Interviewer: The target is a DUF2577 domain-containing protein from Paenibacillus: MLDVIKKAGIGAVEAGQPVQVQFGQVVSLQPLAVRLDQRLTLPSGALVVPESLAARVLAVGDSLILLRMQGGQSYVVLDRMVTP

The starting antibody Fv is: VH: EVQLVESGPALVKPTQTLTLTCSFSGFSLSSSITLISWIRQPPGKALEWLALILIGRSEDYITYSSSLKTRLTISKDTSKSQVVLTMTNMDPVDTATYYCARNPTSGDGLQEALDLWGRGTLVTVSS VL: QPVLTQPPSASGTPGQRVTISCSGSSSIIGGNFISWYQQVPGTAPKLLIYGDDERPSGVPDRFSGSKSATSASLAISGLQSEDEADYYCAAMDLSNGWYWVFGGGTKLTVL

Predicted structure:
């Protein structure tokens, strides 16, 4: 009984698409589009790009760190990643 | 139920302009992003992509097949839930079944596939 | 313009496994997701495989997709007479203008 209730509670939270760190790759520049690891492509309208990043020159193939907003409607681009 | 339906003339004379309409039901152009392509298929031949329109929340993005771009125009009519394709200077080689098709979407994201196709409309170009 | 090349025909007998290939450059094949479409004569194409190897709901698991750097494959196991159709591979390239490329199609005959 308790395990069934816990699984149902986890399923309800996951369905709400909570804030989550996401990783993606730039696949288009005009318009800007980012492909996520789960094979979802985000066109510019789905992206919130901070001013500091918008001023920089991105390239196709650049790796980005994103935050999925609650509900999964929009993604905030945190920064471009570099290989350490 | 989500559907796409193509409409337009069945017969067009050479040199005339073809106008095709893709009508949507079961979803709204204003509620989420929408990506529509037009594809044609001459009788007994392969599928050929013509144009696409990404209908965004604030701005749209349009591309055309490089070989046909001077003859094609794609537009939307949000109030009628329609996408319109025009093709100028029709020739008998343009005889084909014309399809509209849609990419799947999730929120404001899309998948790189065509999951929903209209039934197609046959356009014959003959004098 | 990038090209996706398919054999014009393929055949098999009921119960066999058939593979349909889709060849292209490493940029179009390796750089993009491949999707596959089934077209029964007289009908519109239907999505069969997306994301190189994913099946939409309602597509039997005897259909599978795979990909390498310059080639994609559709495999049909346990071949059935209703699998007789035309099969198309396609890719959506986003890097240099958004556009679709379709393969030439493969007519599958079930003997």
């Amino acid at each position: 009984m308790l395990d069934v209730i816990k699984k149902a509670g986890i399923g309800a939270v996951e369905a709400g698409q909570p804030v989550q760190v996401q990783f993606g790759q730039v696949v288009s520049l005009q318009p800007l589009a980012v492909r996520l690891d789960q094979r979802l492509t985000l066109p510019s309208g789905a992206l919130v790009v901070p001013e500091s990043l918008a001023a920089r020159v991105l390239a196709v193939g650049d790796s980005l760190i994103l935050l999925r907003m609650q509900g999964g409607q929009s993604y905030v681009v945190l920064d471009r990643m570099v290989t350490p | 139920e989500v559907q796409l339906v193509e409409s337009g003339p069945a017969l067009v004379k050479p040199t005339q302009t073809l106008t095709l309409t893709c009508s949507f039901s079961g979803f709204s152009l204003s509620s989420s992003i929408t990506l529509i392509s037009w594809i044609r298929q001459p009788p007994g031949k392969a599928l050929e992509w013509l144009a696409l329109i990404l209908i965004g929340r604030s701005e749209d993005y349009i591309t055309y097949s490089s070989s046909l771009k001077t003859r094609l125009t794609i537009s939307k009519d949000t109030s009628k839930s329609q996408v319109v394709l025009t093709m100028t200077n029709m020739d008998p080689v343009d005889t084909a079944t014309y399809y509209c098709a849609r990419n799947p979407t999730s929120g404001d994201g899309l998948q790189e596939a065509l999951d929903l196709w209209g039934r197609g409309t046959l356009v014959t170009v003959s004098s | 313009q990038p090209v996706l090349t398919q054999p014009p025909s393929a055949s098999g007998t009921p119960g066999q496994r058939v593979t349909i290939s889709c060849s292209g450059s490493s940029s179009i094949i390796g750089g993009n997701f491949i999707s596959w479409y089934q077209q029964v004569p007289g009908t519109a194409p239907k999505l069969l495989i997306y994301g190189d190897d994913e099946r939409p709901s309602g597509v039997p698991d005897r259909f599978s997709g795979s990909k390498s750097a310059t080639s994609a494959s559709l495999a049909i196991s346990g071949l059935q007479s209703e699998d007789e159709a035309d099969y198309y591979c396609a890719a959506m390239d986003l890097s240099n203008g958004w556009y679709w490329v379709f393969g030439g199609g493969t007519k599958l005959t079930v003997l």

Where does it sit?

Designer: Mainly along target strand residues Arg39 to Leu42, with Pro43, Arg35 and the Val27 to Ala33 stretch nearby. Numbering is sequential along each chain, and residues marked heavy or light are the antibody's, all others the target's. Every structure and binding effect here is a computational prediction, not a measurement.

Interviewer: What do heavy D108N, Q111L and A113Y do in CDR-H3?

Designer: They are predicted to strengthen binding greatly, and this candidate becomes the best design so far. Heavy Asn108 still rests against Ala46 and, able to donate hydrogen bonds as aspartate cannot, bonds to Gln73's side chain and backbone. Heavy Leu111 settles against Leu40, which glutamine only grazed. Heavy Tyr113 makes no lasting contact. No edit can be credited alone.

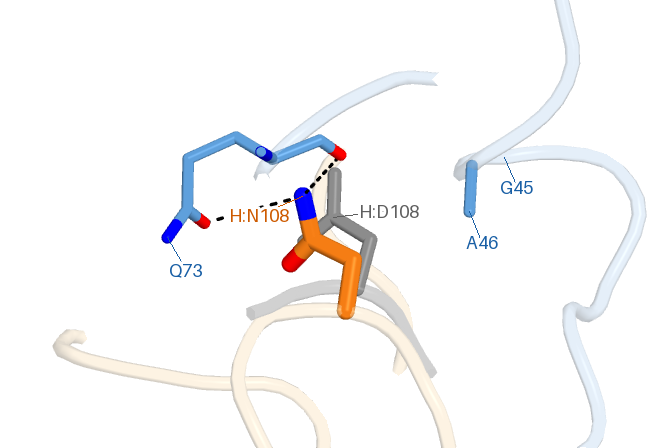
Heavy D108N near Gly45, Ala46 and Gln73, with the old side chain gray, the new one orange and target residues blue. Throughout, dashed lines are the polar contacts of just the one model drawn; the text counts only contacts that most of the models share.

Interviewer: With those carried forward, what about heavy I33L and L110E?

Designer: The predicted effect is strongly negative. Heavy Ile33 lay against Pro43, and heavy Leu110 against Thr41, bonded backbone to backbone. The candidate has no reliable placement, so I can only suspect that a charge fits poorly beside Thr41.

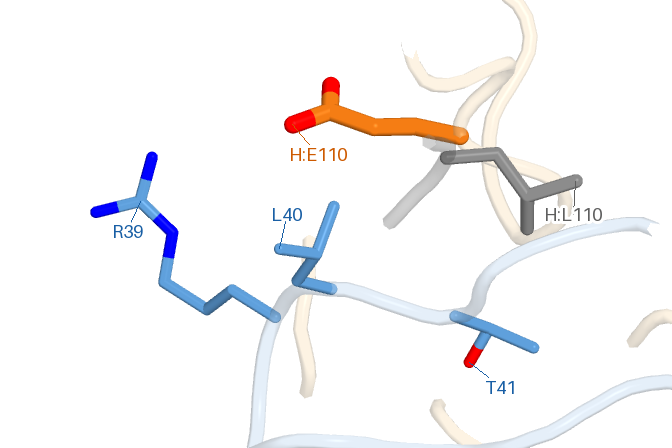
Heavy L110E with Arg39, Leu40 and Thr41.

Interviewer: And heavy S106E, G109L and L111F?

Designer: That candidate underperforms in silico. Heavy Glu106 bonds through its backbone to Gln73, heavy Leu109 reaches Leu40 and Gln73, and heavy Phe111 adds Arg39 to its Leu40 contact. But heavy Asn108 loses its bond to Gln73's side chain, and heavy Leu54 leaves Pro43. The added bulk may displace the loop.

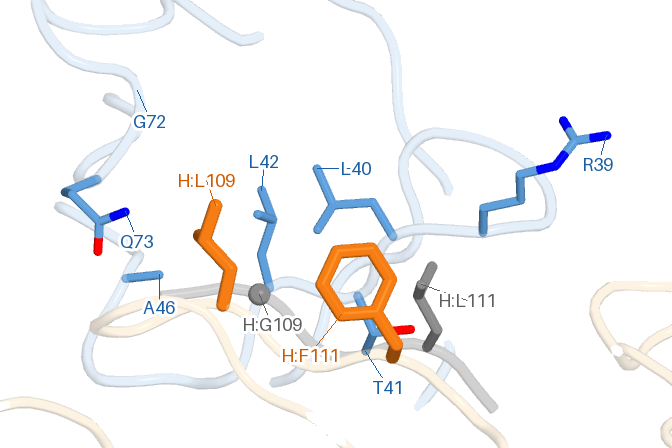
Heavy G109L and L111F with Arg39 to Leu42, Gly72 and Gln73.

Interviewer: How about heavy S106Y and L111D, with light G31S?

Designer: Predicted binding is about the same, so they aren't kept. Heavy Asp111 trades the Leu40 contact for a salt bridge to Arg39, while heavy Tyr106 takes up Leu40, perhaps compensating. Light Ser31 adds a backbone hydrogen bond to Arg35.

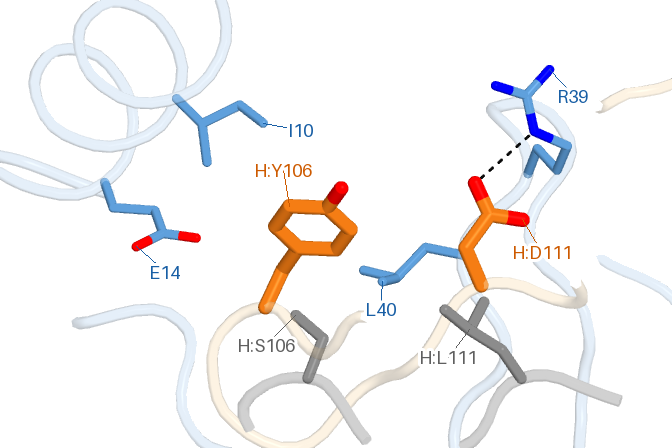
Heavy L111D and S106Y with Ile10, Glu14, Arg39 and Leu40.

Interviewer: Heavy Y61N with light L94D?

Designer: These are expected to hurt badly. Heavy Tyr61 covered Pro31, while light Leu94 touched Val27 and bonded through its backbone to Ser28. The model no longer places the antibody with confidence; plausibly, small polar side chains cannot cover those nonpolar spots.

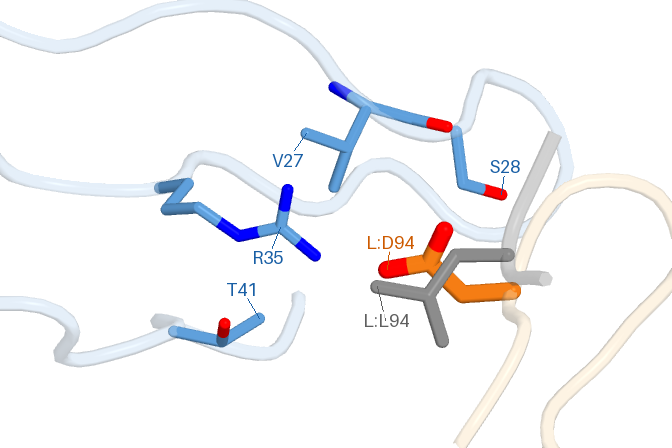
Light L94D with Val27, Ser28, Arg35 and Thr41.

Interviewer: What happens with heavy N108S and L110N, plus light F33Q?

Designer: The candidate is a much poorer predicted binder. Heavy Ser108 gives up the Gln73 bonds for a backbone bond with Gly72. Heavy Asn110 bonds to the backbone of Arg39 and Thr41 instead of lying against Thr41, and light Gln33 moves from Arg35 and Arg39 to Asp37 and Gln38. The new hydrogen bonds apparently don't repay what is lost.

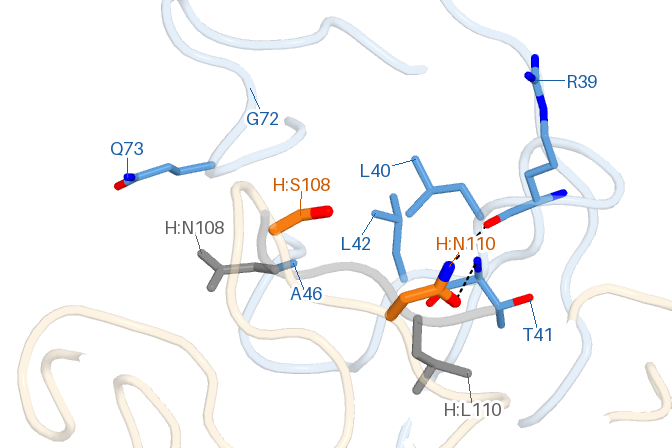
Heavy N108S and L110N with Arg39 to Leu42, Ala46, Gly72 and Gln73.

Interviewer: Heavy Y61G and L111A, with light E54S?

Designer: They are predicted to weaken binding sharply. Heavy Gly61 has no side chain to cover Pro31, heavy Ala111 touches Arg39 instead of Leu40, and light Ser54 exchanges the Arg39 salt bridge for a hydrogen bond to Gln38. Any of these losses could matter.

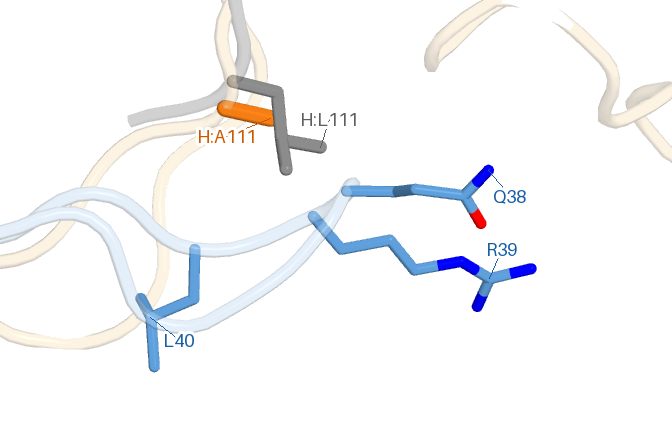
Heavy L111A with Gln38, Arg39 and Leu40.

Interviewer: And heavy G107P, L110V and L111Y?

Designer: The predicted effect is negative. Heavy Pro107 loses glycine's faint contact with Gln73. Heavy Val110 keeps the backbone bond but no longer nestles against Thr41, while heavy Tyr111 spans Arg39 and Leu40. Heavy Asn108 again loses Gln73's side chain, possibly because proline constrains the loop.

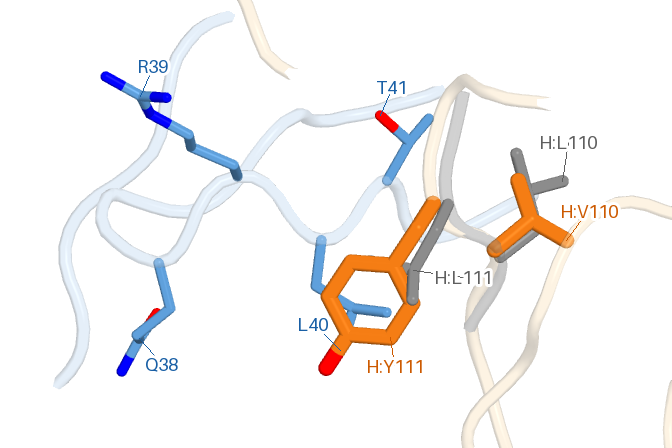
Heavy L110V and L111Y with Gln38 to Thr41.

Interviewer: What about heavy G56Q and L110F?

Designer: This candidate outperforms in silico and becomes the best design so far. In CDR-H2, heavy Gln56 bonds to Gly45's backbone, where glycine had no stable contact. Heavy Phe110 keeps leucine's hold on Thr41, and its larger ring also reaches Pro43, a good partner for aromatics. Either edit or both may be responsible.

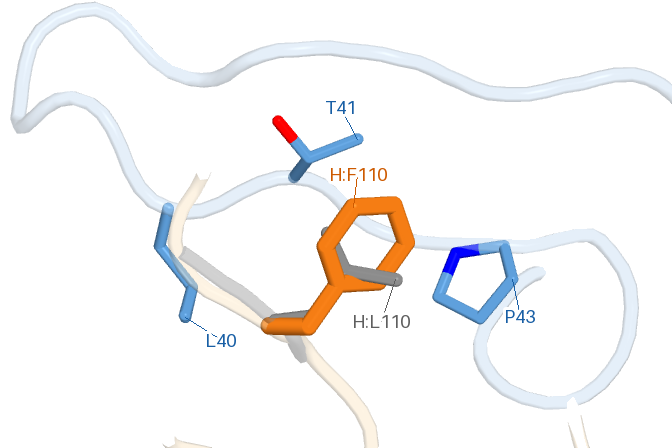
Heavy L110F with Leu40, Thr41 and Pro43.

Interviewer: Building on that, heavy G107M with light E54Y and S95L?

Designer: They are expected to hurt. Heavy Met107 reaches Gln17 and Gly72, but light Tyr54 only leans on Arg39, lacking the charge for a salt bridge. Light Leu95 still touches Val60 but loses serine's backbone bond with Val27.

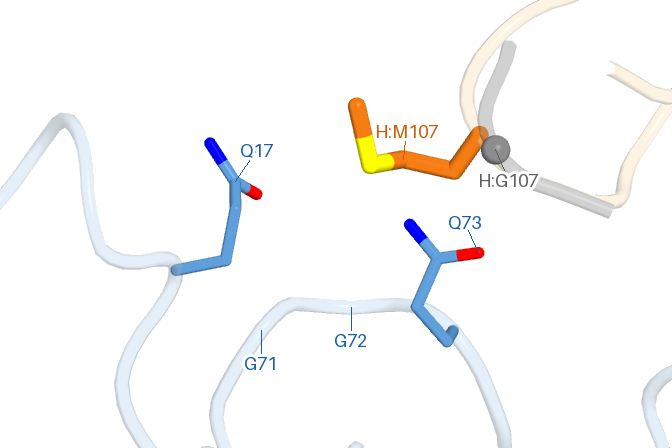
Heavy G107M with Gln17, Gly71, Gly72 and Gln73.

Interviewer: Heavy G107T and light L94F?

Designer: That is a poorer predicted binder. Heavy Thr107 presses against Gln73, whose side chain loses its bond with heavy Asn108. Light Phe94 touches Val27 and Ser28 but drops the backbone bond to Ser28. Both larger residues may be nudging hydrogen bonds out of line.

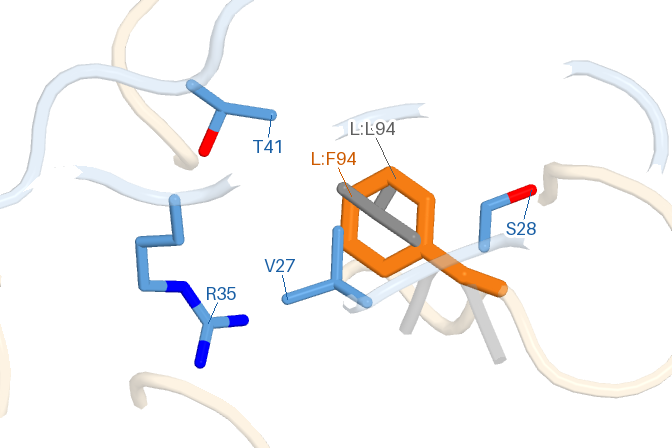
Light L94F with Val27, Ser28, Arg35 and Thr41.

Interviewer: How do heavy F110L and E112S fare with light S95A?

Designer: They underperform by a wide margin in silico. Heavy Ser112, short and neutral, loses glutamate's salt bridge with Arg35 and hydrogen bond to Thr41. Heavy Leu110 retains its backbone bond and Pro43 contact but packs less against Thr41. Light Ala95 keeps serine's contacts, so I suspect the heavy edits.

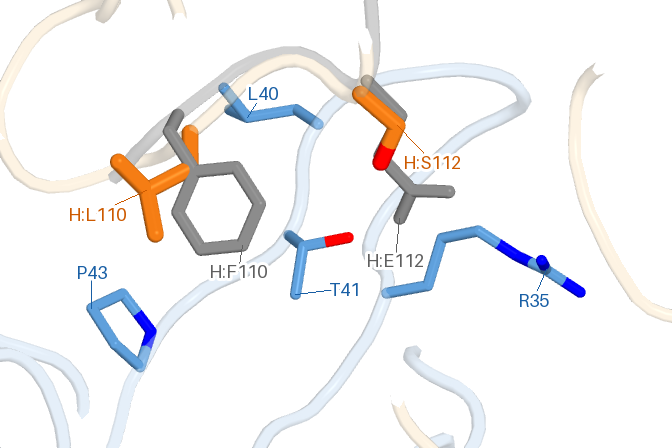
Heavy F110L and E112S with Arg35, Leu40, Thr41 and Pro43.

Interviewer: And light N32Q with S95I?

Designer: Binding is predicted to weaken greatly. Light Gln32 loses a marginal contact with Arg35, and light Ile95 loses both Val27 and Val60. The antibody shifts, pulling heavy Asn108 from Ala46 and Gln73's backbone. Branched isoleucine may not fit where serine did.

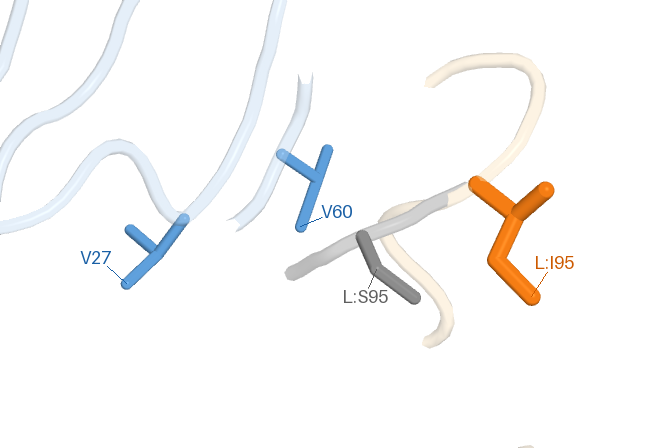
Light S95I with Val27 and Val60.

Interviewer: Light F33Y, P56A and D93Q?

Designer: The predicted effect is neutral, and the best design so far stands. Light Tyr33 lies against Arg35 and Arg39 as phenylalanine did, and either ring suits arginine's flat, charged end. The other two positions have no lasting target contact before or after.

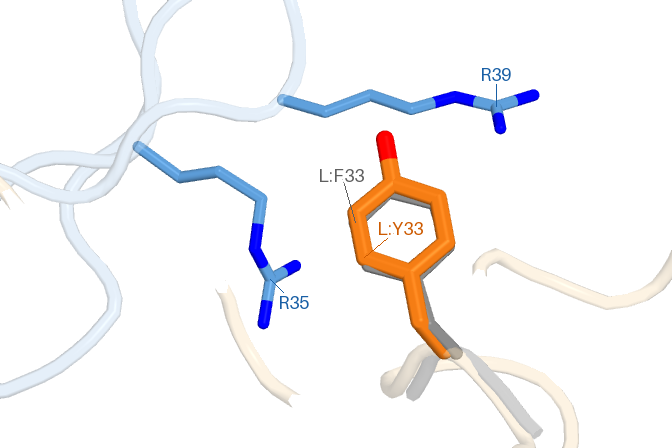
Light F33Y with Arg35 and Arg39.

Interviewer: What about heavy G109S with light F33Q and S95H?

Designer: The combination is expected to hurt. Heavy Ser109 meets Leu40, where glycine skimmed Leu40 through Pro43. Light Gln33, without a ring, keeps Arg39 but loses Arg35. Light His95 keeps Val60 but loses the Val27 backbone bond.

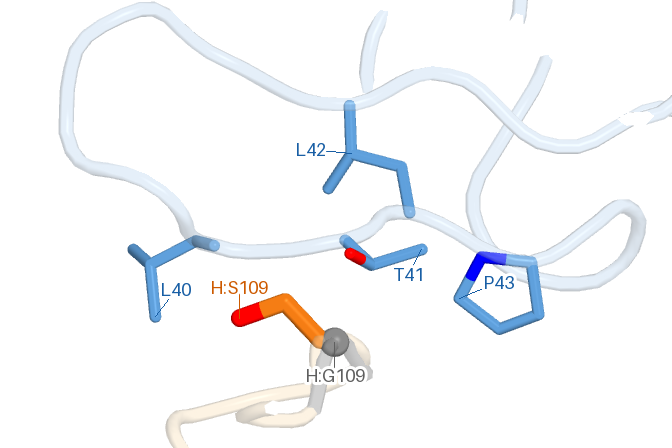
Heavy G109S with Leu40, Thr41, Leu42 and Pro43.

Interviewer: And heavy Y61L, G109S and E112S?

Designer: This candidate is a poorer predicted binder. Heavy Leu61 still covers Pro31, and heavy Ser109 again meets Leu40. Heavy Ser112 only brushes Arg35 and Thr41, making glutamate's lost bonds a likely cause, though the edits aren't separated.

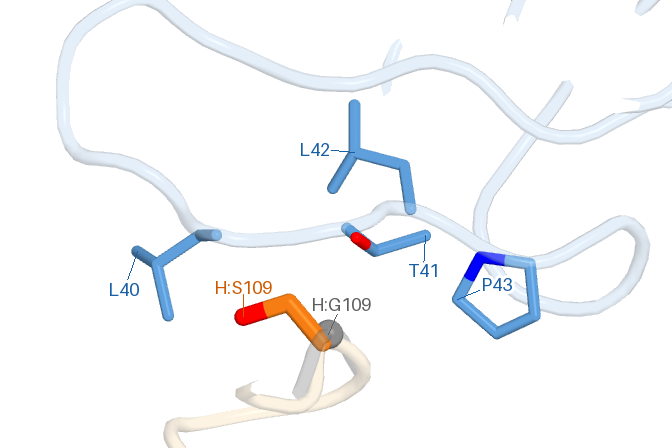
Heavy G109S beside Leu40 to Pro43.

Interviewer: Which design is best overall?

Designer: The one carrying heavy G56Q, D108N, L110F, Q111L and A113Y, with the light chain unchanged. It is a far better predicted binder than the start, with a confidently modelled interface.

Its sequence is: VH: EVQLVESGPALVKPTQTLTLTCSFSGFSLSSSITLISWIRQPPGKALEWLALILIQRSEDYITYSSSLKTRLTISKDTSKSQVVLTMTNMDPVDTATYYCARNPTSGNGFLEYLDLWGRGTLVTVSS VL: QPVLTQPPSASGTPGQRVTISCSGSSSIIGGNFISWYQQVPGTAPKLLIYGDDERPSGVPDRFSGSKSATSASLAISGLQSEDEADYYCAAMDLSNGWYWVFGGGTKLTVL

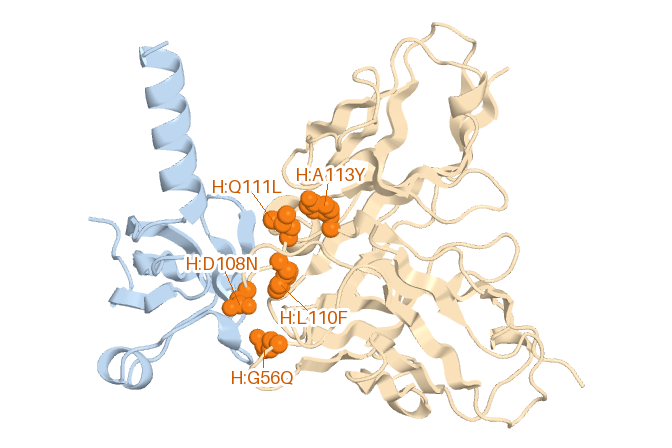
The whole final complex, target pale blue and binder pale orange, with side chains that differ from the start as orange spheres.

Interviewer: What does this target want from a binder?

Designer: Since the edits came in groups, each preference is an inference. The predictions favor a large nonpolar residue at heavy 110, covering Thr41 and Pro43 while bonding to Thr41's backbone. They favor cover for Leu40, as from heavy Leu111, for Pro31 from heavy Tyr61 and for Val27 from light Leu94. Arg35 and Arg39 suit acidic partners, heavy Glu112 and light Glu54, plus an aromatic ring at light 33. Amides at heavy 56 and 108 supply hydrogen bonds to Gly45 and Gln73.

The predictions disfavor replacing the glycines at heavy 107 and 109, adding bulk at light 95, removing the salt bridges, and putting polar side chains at heavy 110 or light 94.